The target was the response regulator receiver protein from Sporocytophaga.

Target sequence: MKIRILYLDDEEYNRKAFYANFRNRYEIQLCASNKEVLDLLQQGNQYDIIILDQFKPDITGFDFLYNIKLHYEPVRIVITAYKDSRTLKEARREGDIFDFHFKPWLTEELEDIIQRAVNYINWKQNVIP

Starting binder sequence: MSIADLSPAERRRLERDARRAFRRVGGTNRRAIYVTAFYLSQKYPDLNASELLALARRIAREQ

Predicted complex (target, then binder):
């Protein structure tokens, strides 16, 4: 079965670019808002990887990450313009974030991060009883 | 390849890398253990992955 990726970005151009670059390799669900993500999870949909755009390390951003965790434990990747390394380290810890990537993303760079997440998923299935 | 096959110096380096990785990963202890063991498996691909997981669990217990 293909790896299932949920990609959140509020800009249509970015959603179209992500889909065009990755649709042949992964099963992709696009979302435009935090609400759409939570609605899909509440409906019982599950994804191997959730990629979140425009994360801000504030109460709203952390509440959103927390609400995703309540449903299940996907690999979470965050794309952000926010570059304060101390705040990102805390956000990684508090949000159980697998990896961060900075905007603007290049296809190759995002592909590398996704592959590391896939490698982690495969490793976990083979190593964790 | 087993951790037991490493020289004492190599074993000490592995221990330092594992502790550093565990501190950097953060999160819940379970996630910190898994991601640490995964990182170690990528850095030491010849070492047995289950042994690296056991190492990460031991480090977590010592915290």
């Amino acid at each position: 079965m293909k790896i299932r990726i949920l990609y959140l970005d509020d800009e249509e151009y970015n959603r179209k670019a992500f889909y065009a670059n990755f649709r042949n390799r992964y099963e992709i669900q696009l979302c435009a808002s935090n609400k759409e993500v939570l609605d899909l999870l509440q409906q019982g949909n599950q994804y191997d990887i959730i990629i979140l755009d425009q994360f801000k390390p504030d109460i709203t951003g952390f509440d959103f990450l927390y609400n995703i965790k309540l449903h299940y434990e996907p690999v979470r990747i965050v794309i952000t313009a926010y570059k304060d390394s101390r705040t990102l380290k805390e956000a990684r810890r508090e949000g159980d974030i697998f990896d961060f990537h900075f905007k603007p993303w290049l296809t190759e760079e995002l592909e590398d991060i996704i592959q590391r997440a896939v490698n982690y998923i495969n490793w976990k299935q083979n190593v964790i009883p | 390849m087993s951790i037991a096959d490493l020289s004492p110096a190599e074993r000490r380096r592995l221990e330092r890398d594992a502790r550093r990785a565990f501190r950097r990963v953060g999160g819940t202890n379970r996630r910190a253990i898994y991601v640490t063991a995964f990182y170690l498996s990528q850095k030491y691909p010849d070492l047995n992955a289950s042994e690296l997981l056991a190492l990460a669990r031991r480090i977590a217990r010592e915290q």

All structures and binding effects described here were computed predictions, not experimental findings.

## Design 1: positions 37 and 53

With leucine in place of Ala37 and phenylalanine in place of Leu53, predicted affinity fell far below that of the parent, the best binder so far. Ala37, in the binder's helix 2, had rested against target Trp123, and Leu53, in helix 3, against target Ile128. The variant had no reliable pose, perhaps because the larger side chains crowded the interface.

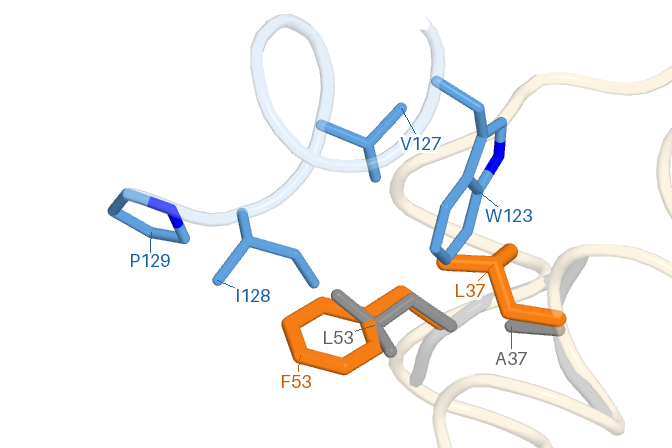
Leu37 and Phe53, overlaid on the parent's pose near target Trp123 and Ile128, with old side chains gray, new ones orange and target residues blue. Only one of the repeated predictions is pictured each time, with dashes for its possible hydrogen bonds; the discussion ignores those that don't recur across predictions.

## Design 2: positions 28 and 53

Given tyrosine in place of Thr28 and tryptophan in place of Leu53, the model expected greatly diminished binding. The binder's loop residue Thr28 had made a backbone hydrogen bond to target Asp96. Again no dependable pose emerged. Both designs had put an aromatic ring at position 53, suggesting limited room there, though neither tested it alone.

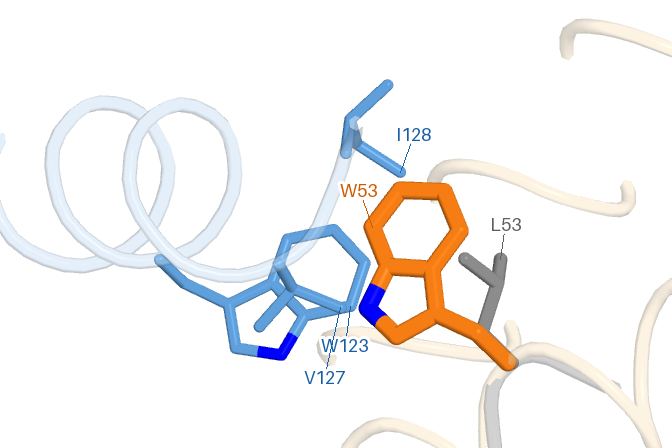
Trp53, overlaid on the parent's pose beside target Trp123, Val127 and Ile128.

## Design 3: positions 35 and 50

When the binder took on isoleucine in place of Val35 and lysine in place of Ser50, the result was a large predicted improvement. In helix 2, Ile35 kept valine's contact with target Tyr120 and also reached Phe98. In helix 3, Lys50 lay against target Val127, whereas serine had lacked a steady partner. Binder Tyr34 gained target Trp123, while binder Ala49 loosened from Val127. Both longer side chains plausibly buried more nonpolar surface, and this design became the parent.

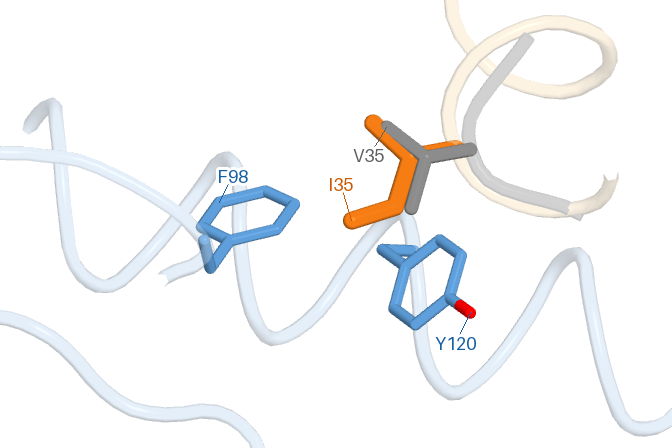
Isoleucine in place of Val35, with target Phe98 and Tyr120.

## Design 4: positions 39 and 49

Of the parent and a variant with aspartate in place of Tyr39 and glycine in place of Ala49, neither was clearly the better predicted binder. Asp39, in helix 2, formed a salt bridge with target Arg116, where tyrosine had made no lasting contact. Gly49 only grazed target Val127, and binder Tyr34 lost target Trp123. A gain and a loss may have cancelled, and the parent stayed.

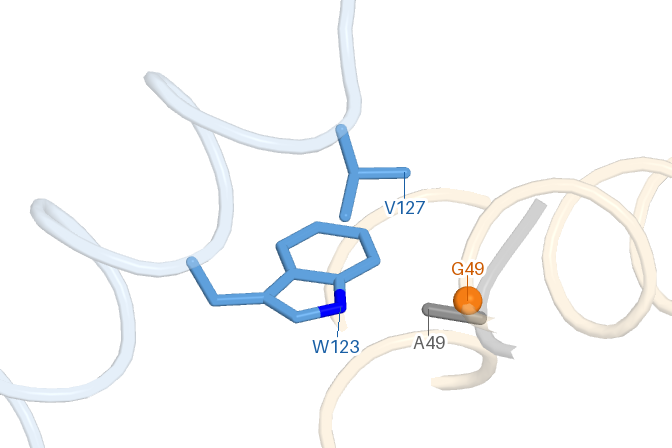
Glycine in place of Ala49, near target Trp123 and Val127.

## Design 5: positions 26 and 34

Isoleucine in place of Gly26 with arginine in place of Tyr34 was predicted to reduce affinity sharply. In the binder's loop, Ile26 added packing against target Lys89, Arg92 and Arg93. However, the Tyr34 ring in helix 2 had touched target Tyr120, Trp123, Lys124 and Ile128. Arginine retained only the Ile128 packing and brought positive charge near Lys124, while binder Leu53 lost Ile128. Lost packing and repulsion probably outweighed the loop's new contacts.

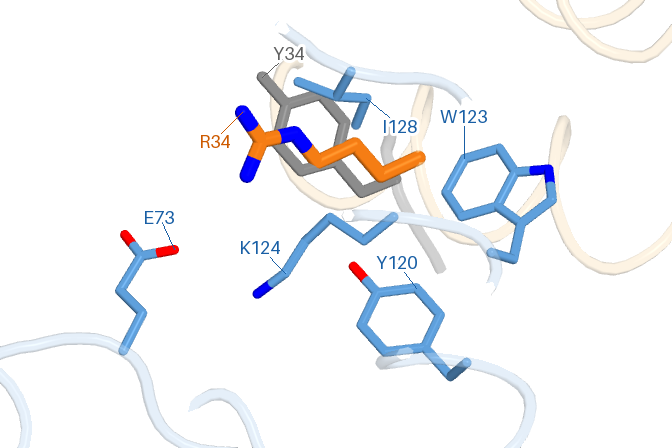
Arginine in place of Tyr34, among target Tyr120, Trp123, Lys124 and Ile128.

## Design 6: positions 38 and 49

The computed effect of isoleucine in place of Phe38 and valine in place of Ala49 was greatly reduced target engagement. Phe38, in helix 2, had nestled among target Phe98, Asn119, Tyr120 and Trp123. The variant could not be placed with confidence. A branched aliphatic group may have been a poor substitute for a flat ring, although Val49 could also have contributed.

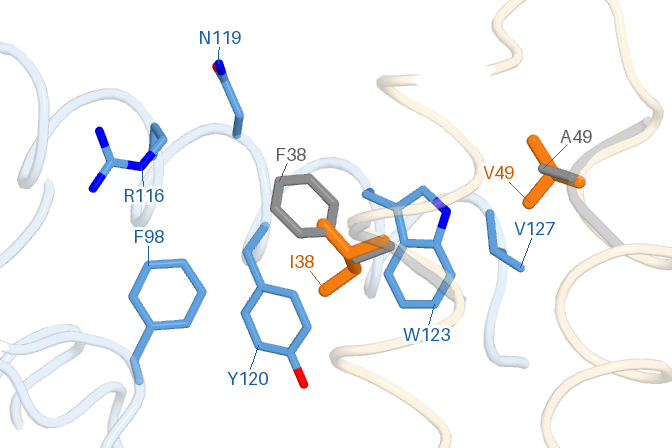
Ile38 and Val49, overlaid on the parent's pose near target Phe98, Tyr120, Trp123 and Val127.

## Design 7: positions 30 and 53

For glutamate in place of Arg30 and asparagine in place of Leu53, predicted affinity declined steeply. Arg30, in helix 2, had formed a salt bridge with target Glu73, which another acid could not do. Polar Asn53 lost leucine's hydrophobic contact with target Ile128. Either loss could have mattered, and new packing of binder Ser41 on target Trp123 did not compensate.

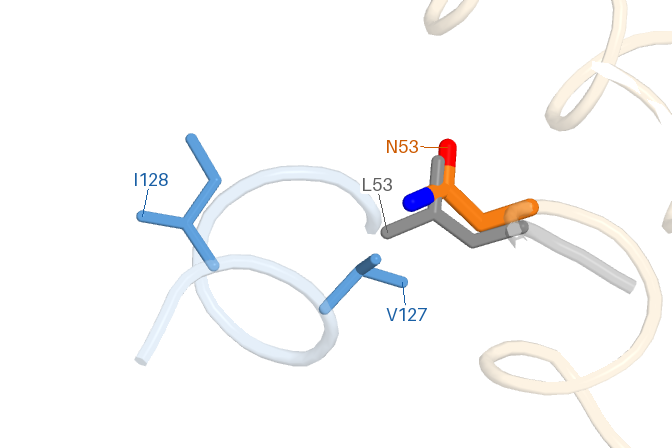
Asparagine in place of Leu53, near target Val127 and Ile128.

## Design 8: positions 29 and 39

Given serine in place of Asn29 and aspartate in place of Tyr39, the model expected improved binding. Ser29, in the loop, merely brushed target Asp96, as asparagine had. Asp39 again paired with target Arg116, this time with Ala49 intact. That salt bridge was the likelier explanation, though it was not isolated. Both changes passed into the new parent.

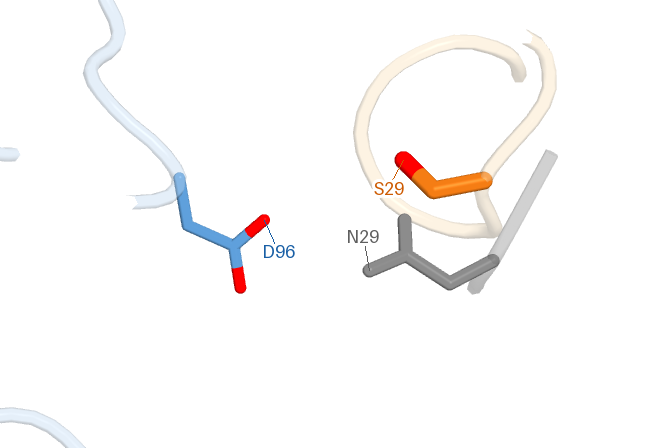
Serine in place of Asn29, beside target Asp96.

## Design 9: positions 37 and 38

Giving the binder isoleucine in place of both Ala37 and Phe38 brought a large predicted loss of binding. Both original residues had leaned on target Trp123, and no trustworthy pose remained. Two adjacent β-branched side chains may have fitted poorly against that broad ring.

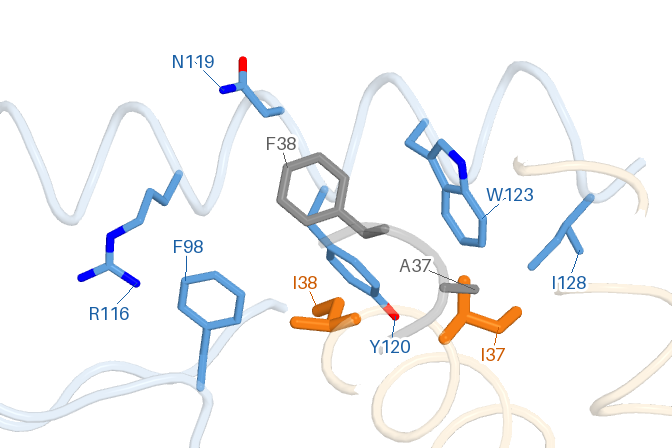
Ile37 and Ile38, with target Asn119, Tyr120 and Trp123.

## Design 10: positions 30 and 38

Between the parent and a variant with proline in place of Arg30 and methionine in place of Phe38, the parent was by far the better predicted binder. Proline gave up the salt bridge to target Glu73. Met38 still touched target Asn119, Tyr120 and Trp123, but missed Arg116, which the parent's ring had reached. Binder Arg31 gained target Phe98, yet the losses apparently dominated.

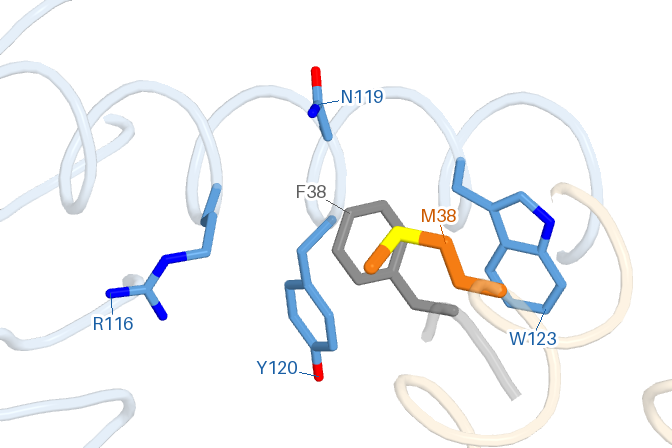
Methionine in place of Phe38, with target Arg116, Asn119, Tyr120 and Trp123.

## Design 11: positions 30 and 31

Methionine in place of Arg30 with tyrosine in place of Arg31 was predicted to roughly preserve affinity. Arg31, in helix 2, had formed salt bridges with target Glu73 and Asp96 but sat near the like-charged Arg76. Tyr31 instead packed against target Asp96, Ile97 and Phe98 and hydrogen-bonded to the Phe98 backbone. Met30 found no steady partner, and binder Leu53 lost target Ile128. The new packing seemed to offset these losses, and the parent was kept.

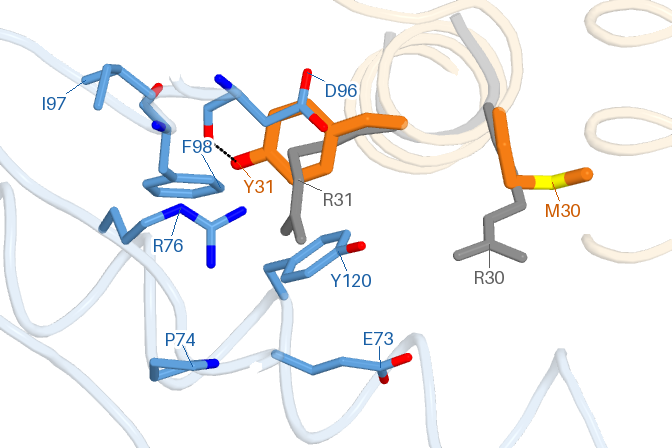
Met30 and Tyr31, near target Glu73, Asp96, Ile97 and Phe98.

## Design 12: positions 38 and 39

The modelled effect of methionine in place of Phe38 and glutamine in place of Asp39 was much weaker engagement. Met38 held only target Tyr120 and Trp123, and neutral Gln39 lost the salt bridge, so neither engaged target Arg116. Binder Arg31 shifted its packing from target Asp96 to Phe98. Methionine again appeared to cover less surface than the ring.

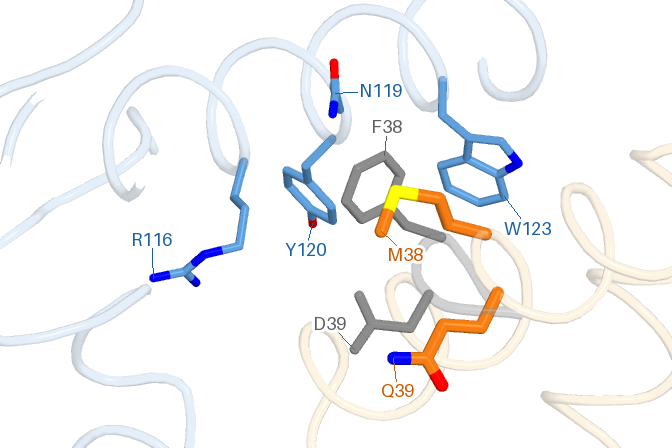
Met38 and Gln39, with target Arg116, Asn119, Tyr120 and Trp123.

## Design 13: positions 34 and 38

With methionine in place of Tyr34 and isoleucine in place of Phe38, predicted affinity dropped far below the parent's. These rings, one helical turn apart, had shared target Tyr120 and Trp123. Without them no credible pose was found, suggesting that hydrophobicity alone could not replace their shape.

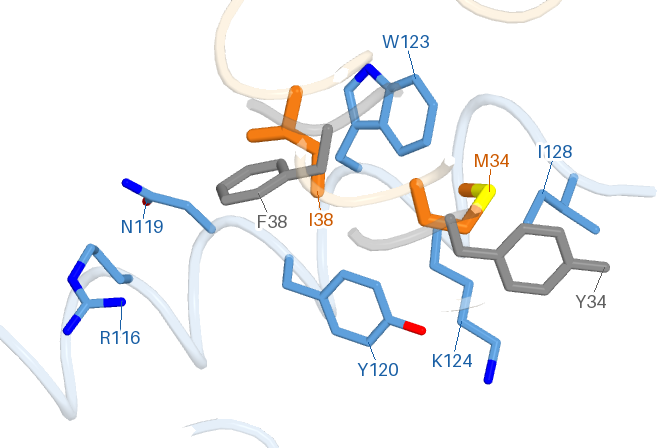
Met34 and Ile38, near target Tyr120, Trp123, Lys124 and Ile128.

## Design 14: positions 29 and 39

Given arginine in place of Ser29 and tyrosine in place of Asp39, the model expected diminished binding. Neither new residue held a steady contact. The salt bridge to target Arg116 disappeared, and binder Arg31 came near the like-charged target Arg92. The more positive binder probably suited these basic patches less well.

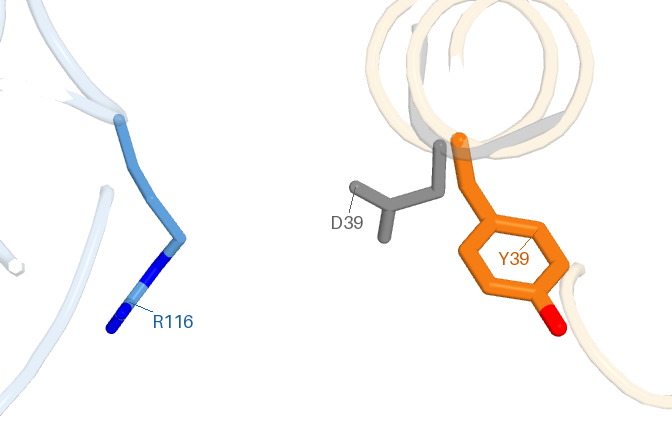
Tyrosine in place of Asp39, near target Arg116.

## Design 15: positions 29 and 31

When the binder took on aspartate in place of Ser29 and methionine in place of Arg31, predicted binding improved. Asp29 packed against target Arg93. Met31 traded arginine's salt bridges for packing on target Arg92, Asp96 and Phe98, and removed the positive charge near Arg76. Binder Ile35 lost target Tyr120, but added packing and reduced repulsion plausibly outweighed the losses. This design became the parent.

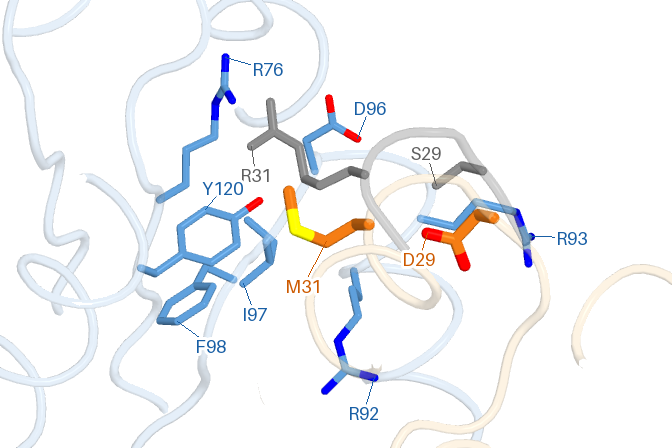
Asp29 and Met31, with target Arg76, Arg92, Arg93, Asp96 and Phe98.

## Design 16: positions 31 and 39

Of the parent and a variant with isoleucine in place of Met31 and glutamate in place of Asp39, the parent was the better predicted binder. The shorter, branched Ile31 touched only target Asp96, and binder Asp29 lost target Arg93. Glu39 kept the negative charge but not the salt bridge to target Arg116. Side-chain length apparently mattered, though the two effects could not be separated.

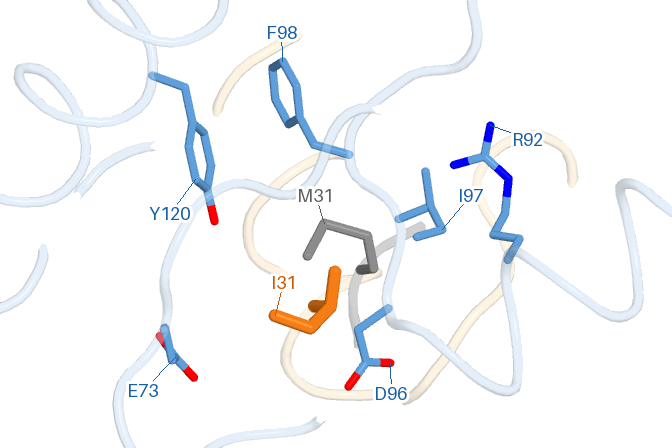
Isoleucine in place of Met31, with target Arg92, Asp96 and Phe98.

## The resulting binder

Design 15 was the best overall, with a confidently modelled interface and far better predicted binding than the start. It carried Asp29, Met31, Ile35, Asp39 and Lys50.

Final sequence: MSIADLSPAERRRLERDARRAFRRVGGTDRMAIYITAFDLSQKYPDLNAKELLALARRIAREQ

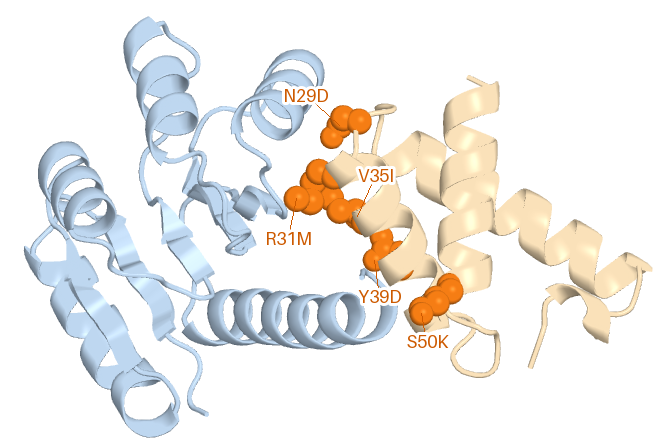
The final complex, with the target pale blue, the binder pale orange and side chains that differ from the start as orange spheres.

Although changes always came in pairs, the predictions consistently favored aromatic rings at binder positions 34 and 38, against target Tyr120 and Trp123, with a small Ala37 alongside. They also favored isoleucine at 35 beside target Phe98, and Lys50 and Leu53 against target Val127 and Ile128. Around this core they preferred a long, uncharged side chain at 31, aspartate at 29 near target Arg93, and aspartate at 39 for target Arg116. Arg30 paired with target Glu73 and Asp96 but was replaceable in one design.

The predictions argued against removing either ring, enlarging position 37, putting aromatic or polar groups at 53, and adding positive charge near the target's basic residues.